The target is the sulfur carrier protein ThiS from Haloferax: MQVTVYGPLRSAAGGKTVDVAPSGATVRDLLDAFVARHPSAETHLYDESGGVRPSVRVMVGARKAALDDAIPDGEPVKLFPAMRGG

Starting nanobody, numbered sequentially: EVQLVESGGGVVQPGGSLRLSCVASRIIGSSYVMAWYRQTPGNQRDWLATITFRGNTDYADSVKGRFTVSRDNAKNTVYLQMNSLRPEDTALYYCRDSFYGYWGQGTLVTVSS

Predicted structure:
Amino acid sequence: MQVTVYGPLRSAAGGKTVDVAPSGATVRDLLDAFVARHPSAETHLYDESGGVRPSVRVMVGARKAALDDAIPDGEPVKLFPAMRGG
Amino acid sequence: EVQLVESGGGVVQPGGSLRLSCVASRIIGSSYVMAWYRQTPGNQRDWLATITFRGNTDYADSVKGRFTVSRDNAKNTVYLQMNSLRPEDTALYYCRDSFYGYWGQGTLVTVSS
């Protein structure tokens, strides 16, 4: 699936729009697959304990998705990294 | 500080196999995403494989199907099993802690007759 990325994720992914093949159907699975492909993105999405940083946002269509939400086919997905400073 | 030490490199014939290891000097419980890279003289380090904290793996097309990354968290060790080695796999191999950006010193793999 195609994901639009922002901020430092663009450098980590080598572009503004990247293809991601989630290992499962949830937003959490999408993030895991993204970092497996682009390991330098880890620090922008996860804290030291492996938790998703609270300021990370995933937009599915026009709405913010929760990590355990399913990702419907054909919806635009946007991934925003953790906010500056933490 | 955390040190990463690669080992298992050596000289092998084409078609052979090697298993590389990357041992951390202390528990890297805060970083579960580890990656392998390789470098030839005069070139950038090329990403090869990643293993995430959830155990998901991904591979560069050039090594997919031949290389396998795995980990043993009890030993703070990540492995790279390299099969069907080719002369173009000759390189200095590094592991990297993606969260903190630490690199190992590298281990040399030479594939030649």
């Amino acid at each position: 699936m195609q994901v639009t990325v922002y901020g430092p994720l663009r450098s980590a992914a080598g572009g503004k729009t990247v293809d991601v093949a989630p290992s499962g159907a949830t937003v959490r699975d999408l993030l895991d697959a993204f970092v497996a492909r682009h390991p330098s993105a880890e620090t922008h999405l996860y804290d030291e304990s492996g938790g998703v940083r609270p300021s990370v946002r995933v937009m599915v269509g026009a709405r913010k998705a929760a990590l355990d939400d399913a990702i419907p086919d054909g919806e635009p997905v946007k991934l925003f990294p953790a906010m500056r400073g933490g | 500080e955390v040190q990463l030490v690669e080992s298992g490199g050596g000289v092998v014939q084409p078609g052979g196999s090697l298993r590389l290891s990357c041992v951390a000097s202390r528990i890297i419980g805060s970083s579960y995403v580890m990656a392998w890279y390789r470098q030839t003289p005069g070139n950038q380090r090329d990403w090869l494989a990643t293993i995430t904290f959830r155990g998901n793996t991904d591979y560069a097309d050039s090594v997919k199907g031949r290389f396998t990354v795995s980990r043993d968290n009890a030993k703070n060790t990540v492995y790279l099993q390299m099969n069907s080695l080719r002369p173009e796999d000759t390189a200095l191999y590094y592991c990297r802690d993606s969260f903190y950006g630490y690199w190992g010193q590298g281990t040399l793999v030479t594939v030649s007759s």

All structures and binding outcomes here are computed, and none has been tested experimentally.

The first round makes p.Val33Thr in CDR1, where valine rests against target Val35, Pro39 and Glu42. On this prediction, the mutation makes binding stronger, and the variant becomes the parent. Thr33 hydrogen-bonds to target Glu42, while binder Thr52 and Phe53 gain packing contacts. Either effect could contribute.

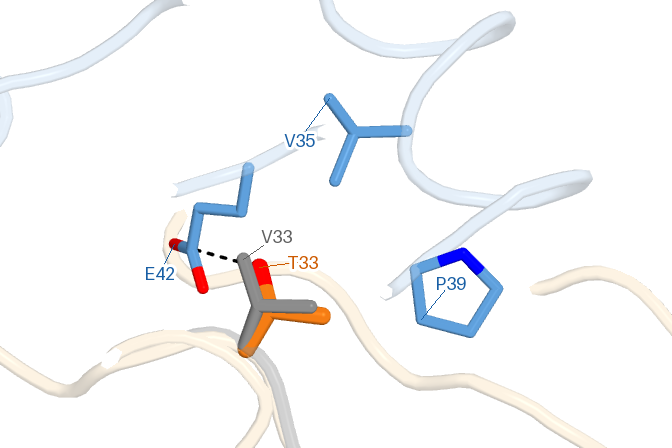
p.Val33Thr beside target Val35, Pro39 and Glu42, with the old side chain gray, the new one orange and target residues blue. Each close-up shows one of several predicted models, with close polar atoms joined by dashes; the text counts only contacts that most of the models share.

Next, p.Thr33Lys/p.Phe99His replaces that threonine and a CDR3 ring lying against target Glu42, Thr43, Asp47 and Glu48. With both mutations, the complex is expected to be far less stable, so the parent stays. The binder cannot be placed reliably. Lysine may be too long for position 33, but neither mutation is isolated.

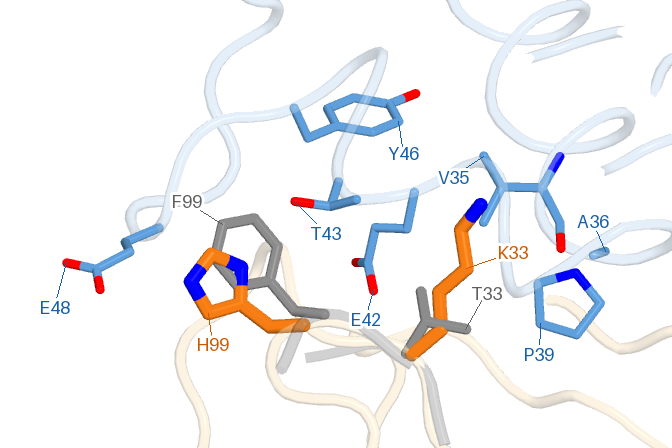
p.Thr33Lys/p.Phe99His overlaid on the parent's pose, near target Val35, Glu42 and Glu48.

Round three, p.Thr52Trp/p.Ser98Val, changes a CDR2 threonine hydrogen-bonded to target Asp32 and a CDR3 serine touching target Pro39. In their presence, predicted binding appears greatly diminished, and both mutations are dropped. No dependable pose emerges, perhaps because tryptophan cannot fit against the target helix.

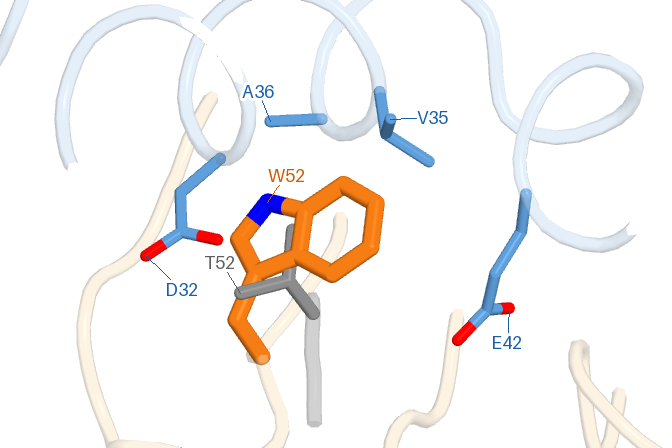
p.Thr52Trp beside target Asp32, Val35 and Ala36.

In p.Tyr32His/p.Ser98Met, the same serine changes alongside a CDR1 tyrosine that only grazes target Glu42. This pair strengthens modelled binding and is carried forward. His32 hydrogen-bonds to the backbone of target Glu48, and Met98 spans target Pro39 and Glu42. Together these presumably outweigh the loss of binder Ala35's packing and binder Phe99's backbone hydrogen bond.

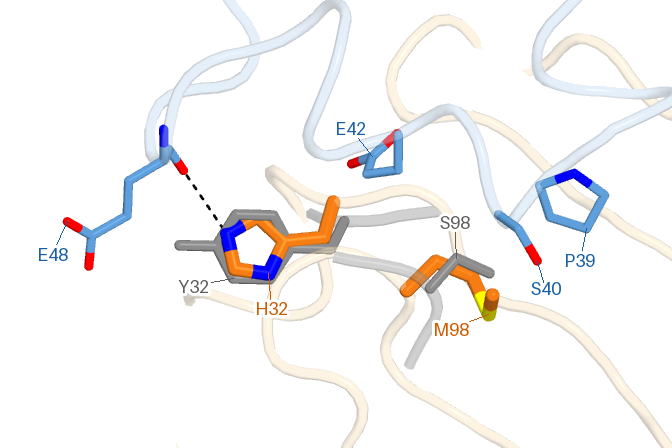
p.Tyr32His/p.Ser98Met with target Pro39, Glu42 and Glu48.

Round five makes p.Phe53Arg in CDR2, where the ring leans on target Gly50. The variant is predicted to bind about as well and is not adopted. Arginine adds a salt bridge to target Glu42, packing with Tyr46 and a hydrogen bond to the Asp47 backbone. The cost of desolvating and ordering it may cancel those gains.

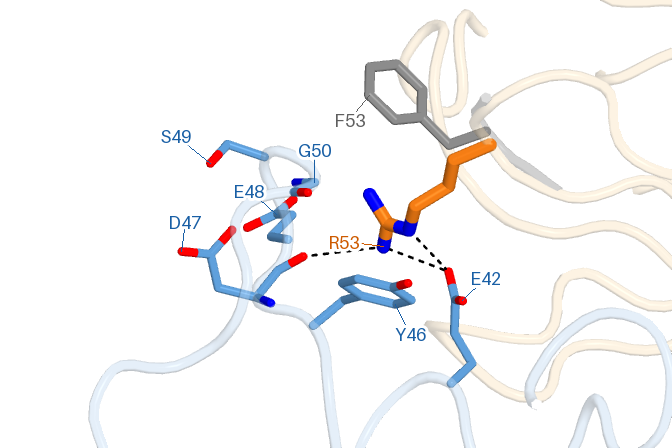
p.Phe53Arg among target Glu42, Tyr46, Asp47 and Gly50.

The pair p.Thr33Phe/p.Tyr100Arg replaces side chains hydrogen-bonded to target Glu42 and Glu48, respectively. Once it is made, the computed interaction is severely undermined, and the parent stands. There is no trustworthy structure to inspect, though crowding at position 33 is again plausible.

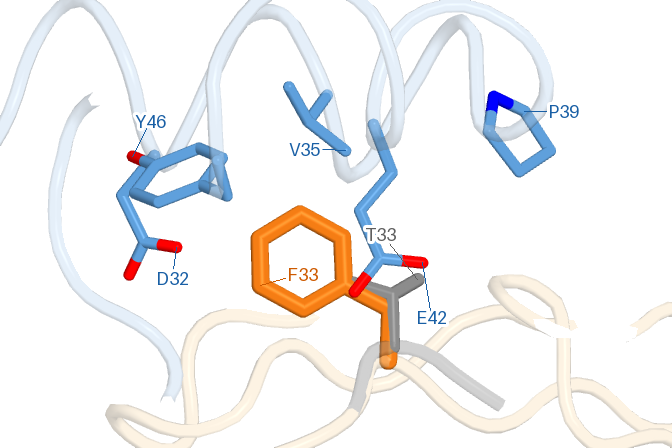
p.Thr33Phe near target Val35, Pro39 and Glu42.

Round seven, p.Thr57His/p.Tyr59Met, alters two CDR2 residues: threonine skims target Ala36, and tyrosine's backbone hydrogen-bonds to target Arg37. On this prediction, the pair would make binding weaker, so it is discarded. Both contacts persist, but binder Trp47 leaves target Pro39 and binder Arg54 loses its salt bridge to target Asp29. With other contacts appearing nearby, this suggests a less favorable seating of the binder.

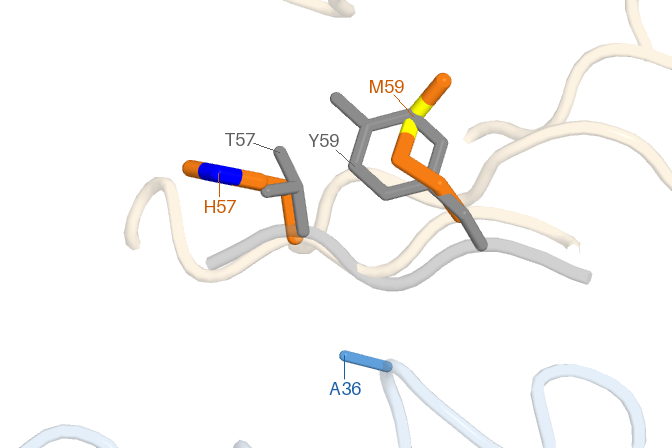
p.Thr57His/p.Tyr59Met beside target Ala36.

Then p.Thr33Glu/p.Asn56Tyr changes the hydrogen-bond partners of target Glu42 and Asp32. Assuming the binder acquires both, the modelled complex is much less stable, and neither is kept. Its geometry is uncertain. Glutamate could repel target Glu42, or tyrosine could crowd the helix.

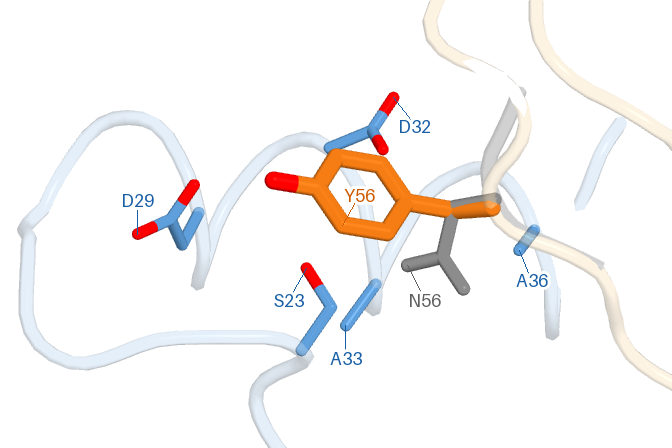
p.Asn56Tyr overlaid on the parent's pose, near target Ser23, Asp32 and Ala36.

Round nine is p.Arg54Leu/p.Thr57Val/p.Tyr59Val, all in CDR2. Arg54 touches target Arg28 and Asp32 and pairs with target Asp29, while the other two meet target Ala36 and Arg37. With these mutations, predicted binding appears diminished, and the parent is retained. Leu54 keeps only target Asp32, Val57 has no stable contact, and Val59 merely brushes target Arg37. The lost polar contacts are a likely cause.

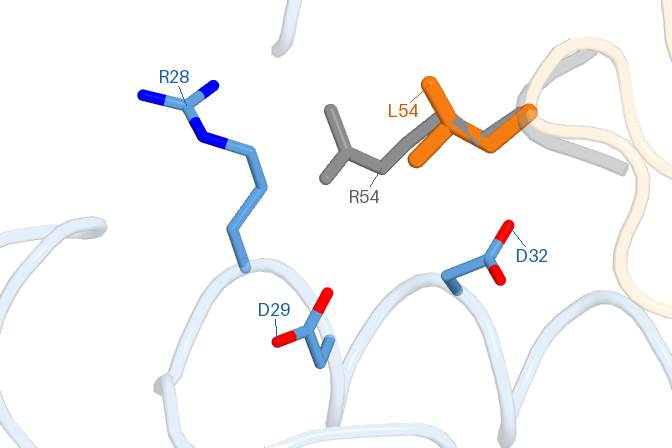
p.Arg54Leu with target Arg28, Asp29 and Asp32.

In p.Ser31Arg/p.Thr57Leu/p.Asp58Leu, the CDR1 serine touches target Ser49, the threonine skims target Ala36, and the CDR2 aspartate forms a salt bridge with target Arg37. The combination sharply weakens computed binding and is set aside. Arg31 and Leu57 make no lasting contact. Leu58 still packs, but the salt bridge and binder Tyr59's backbone hydrogen bond vanish, suggesting that target Arg37 needs polar partners.

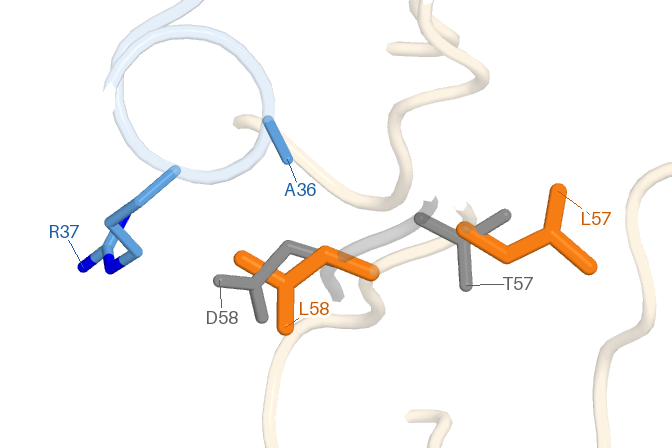
p.Thr57Leu/p.Asp58Leu beside target Ala36 and Arg37.

Round eleven, p.Thr33Val, reverts the threonine that now touches target Val35 and bonds to target Glu42 through both side chain and backbone. The variant is predicted to bind about as well, so Thr33 stays. Valine keeps the packing and backbone bond, and binder Phe99 regains its own backbone bond to that glutamate. The hydroxyl seems dispensable in this parent, with compact shape mattering more.

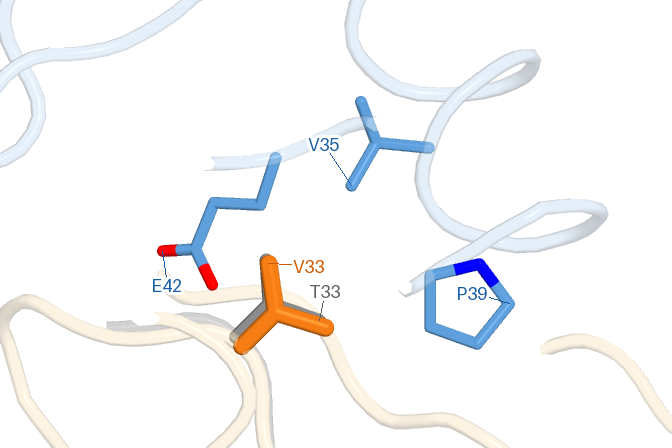
p.Thr33Val against target Val35, Pro39 and Glu42.

Next comes p.His32Arg/p.Thr50Val/p.Arg54Glu. The histidine and threonine hydrogen-bond to the target backbone at Glu48 and Ala36, and the arginine pairs with target Asp29. Once all three change, the modelled interaction is badly undermined, and the variant is dropped. No reliable pose is found. Valine lacks the bonding hydroxyl and glutamate would face target Asp29 and Asp32, but individual effects remain unknown.

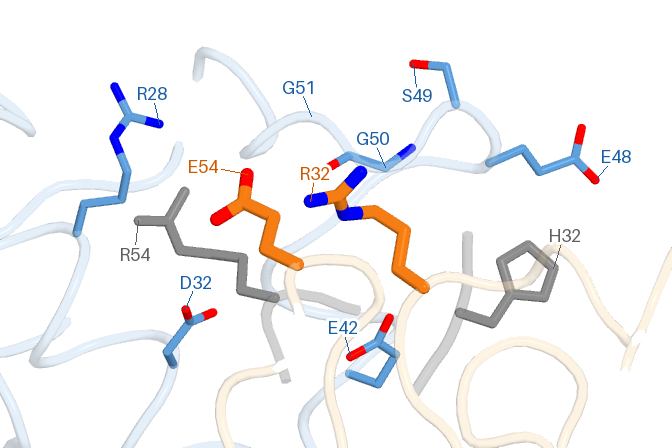
p.His32Arg/p.Arg54Glu near target Arg28, Asp32 and Glu48.

Round thirteen, p.Asn56Gly, removes a CDR2 side chain hydrogen-bonded to target Asp32. On this prediction, binding would be essentially no different, and the parent stays. Glycine only grazes target Asp32 and Ala36, while binder Ala35 regains target Pro39. The asparagine's bond apparently adds little overall.

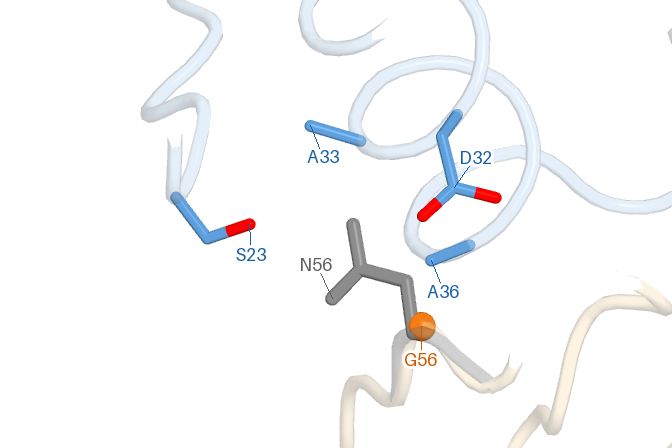
p.Asn56Gly beside target Ser23, Asp32 and Ala36.

In p.Thr50Ser/p.Asn56Thr/p.Phe99Tyr, the old residues meet target Ala36, Asp32 and the acidic stretch from Glu42 to Glu48, respectively. With all three mutations, the complex is expected to be more stable, and this becomes the parent. Ser50 and Thr56 preserve the hydrogen bonds, with Ser50 also reaching target Pro39 and Thr56 reaching target Ser23 and Ala36. Tyr99 keeps the ring contacts and hydrogen-bonds to target Arg53. Extending existing contacts probably helps, though no single mutation can take the credit.

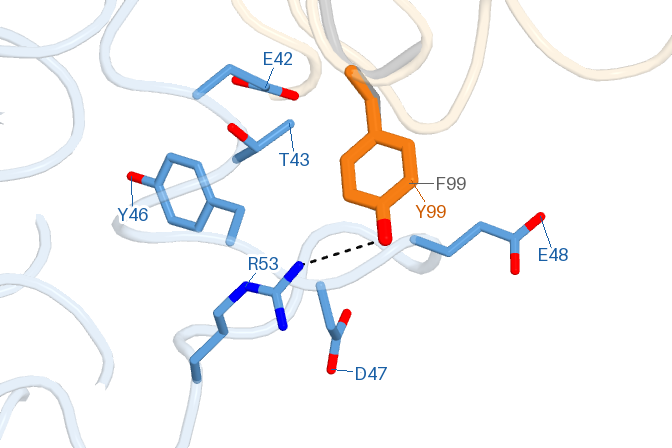
p.Phe99Tyr among target Glu42, Thr43, Glu48 and Arg53.

Round fifteen, p.Ser50Met/p.Tyr59Ser, changes the hydrogen-bond partners of target Ala36 and Arg37. The pair greatly weakens predicted binding and is not kept. Met50 only touches target Ala36, Ser59 disengages, and binder framework residue Trp47 loses target Arg37 and Pro39. Methionine's bulk or the missing ring may unseat this side of the interface, despite new contacts from binder Phe53 and Tyr99.

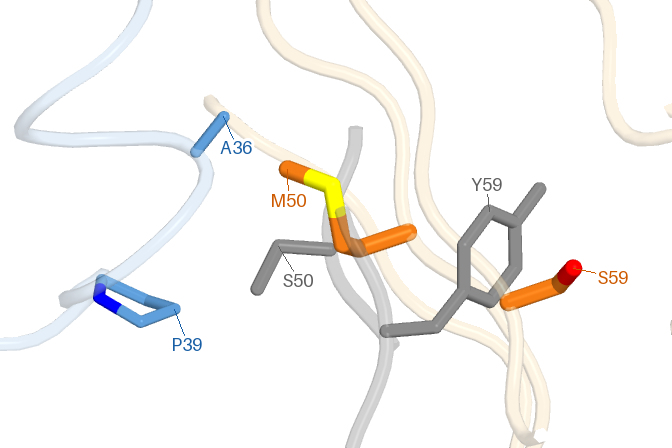
p.Ser50Met/p.Tyr59Ser with target Ala36 and Pro39.

In p.Arg54Phe/p.Thr56Leu/p.Tyr100Phe, the arginine lies against target Arg28 and Asp32, while the threonine and tyrosine hydrogen-bond to target Asp32 and Glu48. The variant is predicted to bind worse, and the parent stands. Phe54 meets target Asp32 and Tyr46, and Leu56 and Phe100 keep packing but lose both hydrogen bonds. Nonpolar contact seems a poor substitute beside these carboxylates.

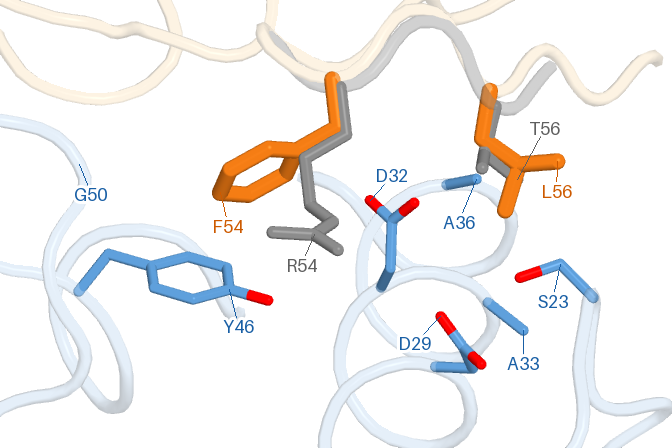
p.Arg54Phe/p.Thr56Leu near target Ser23, Asp32 and Tyr46.

The best design carries p.Tyr32His/p.Val33Thr/p.Thr50Ser/p.Asn56Thr/p.Ser98Met/p.Phe99Tyr and is predicted to bind far better than the start, with a confidently modelled interface: EVQLVESGGGVVQPGGSLRLSCVASRIIGSSHTMAWYRQTPGNQRDWLASITFRGTTDYADSVKGRFTVSRDNAKNTVYLQMNSLRPEDTALYYCRDMYYGYWGQGTLVTVSS

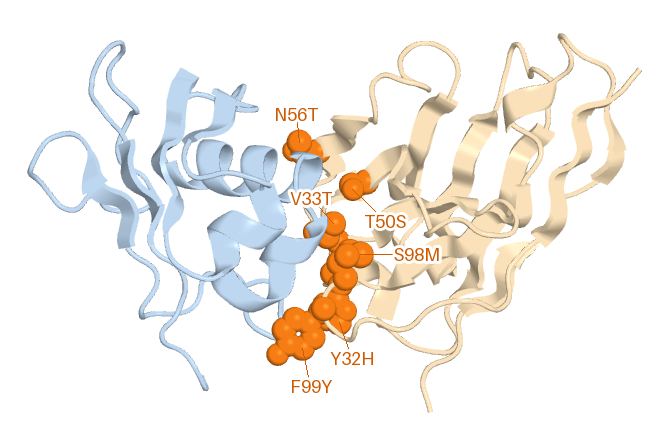
The final complex, with the target pale blue, the binder pale orange and side chains that differ from the start as orange spheres.

Against ThiS, the predictions favor compact binder residues facing the helical surface: threonine or valine at 33, and small hydroxyl side chains at 50 and 52 to bond with target Ala36 and Asp32. Threonine suits position 56, although glycine is tolerated. Target Arg37 is best served by binder Asp58, Trp47 and the Tyr59 backbone. From target Pro39 through the acidic loop, the favored binder set is His32, Met98, Tyr99 and Tyr100, combining packing with hydrogen bonds.

The predictions disfavor large side chains at binder positions 33, 50 and 52, replacing Arg54 or Tyr59, and stripping polar groups from 58 or 100. These cautions all come from combined mutations, so each is provisional. Extra contacts alone, as with arginine at binder position 53, need not improve predicted binding.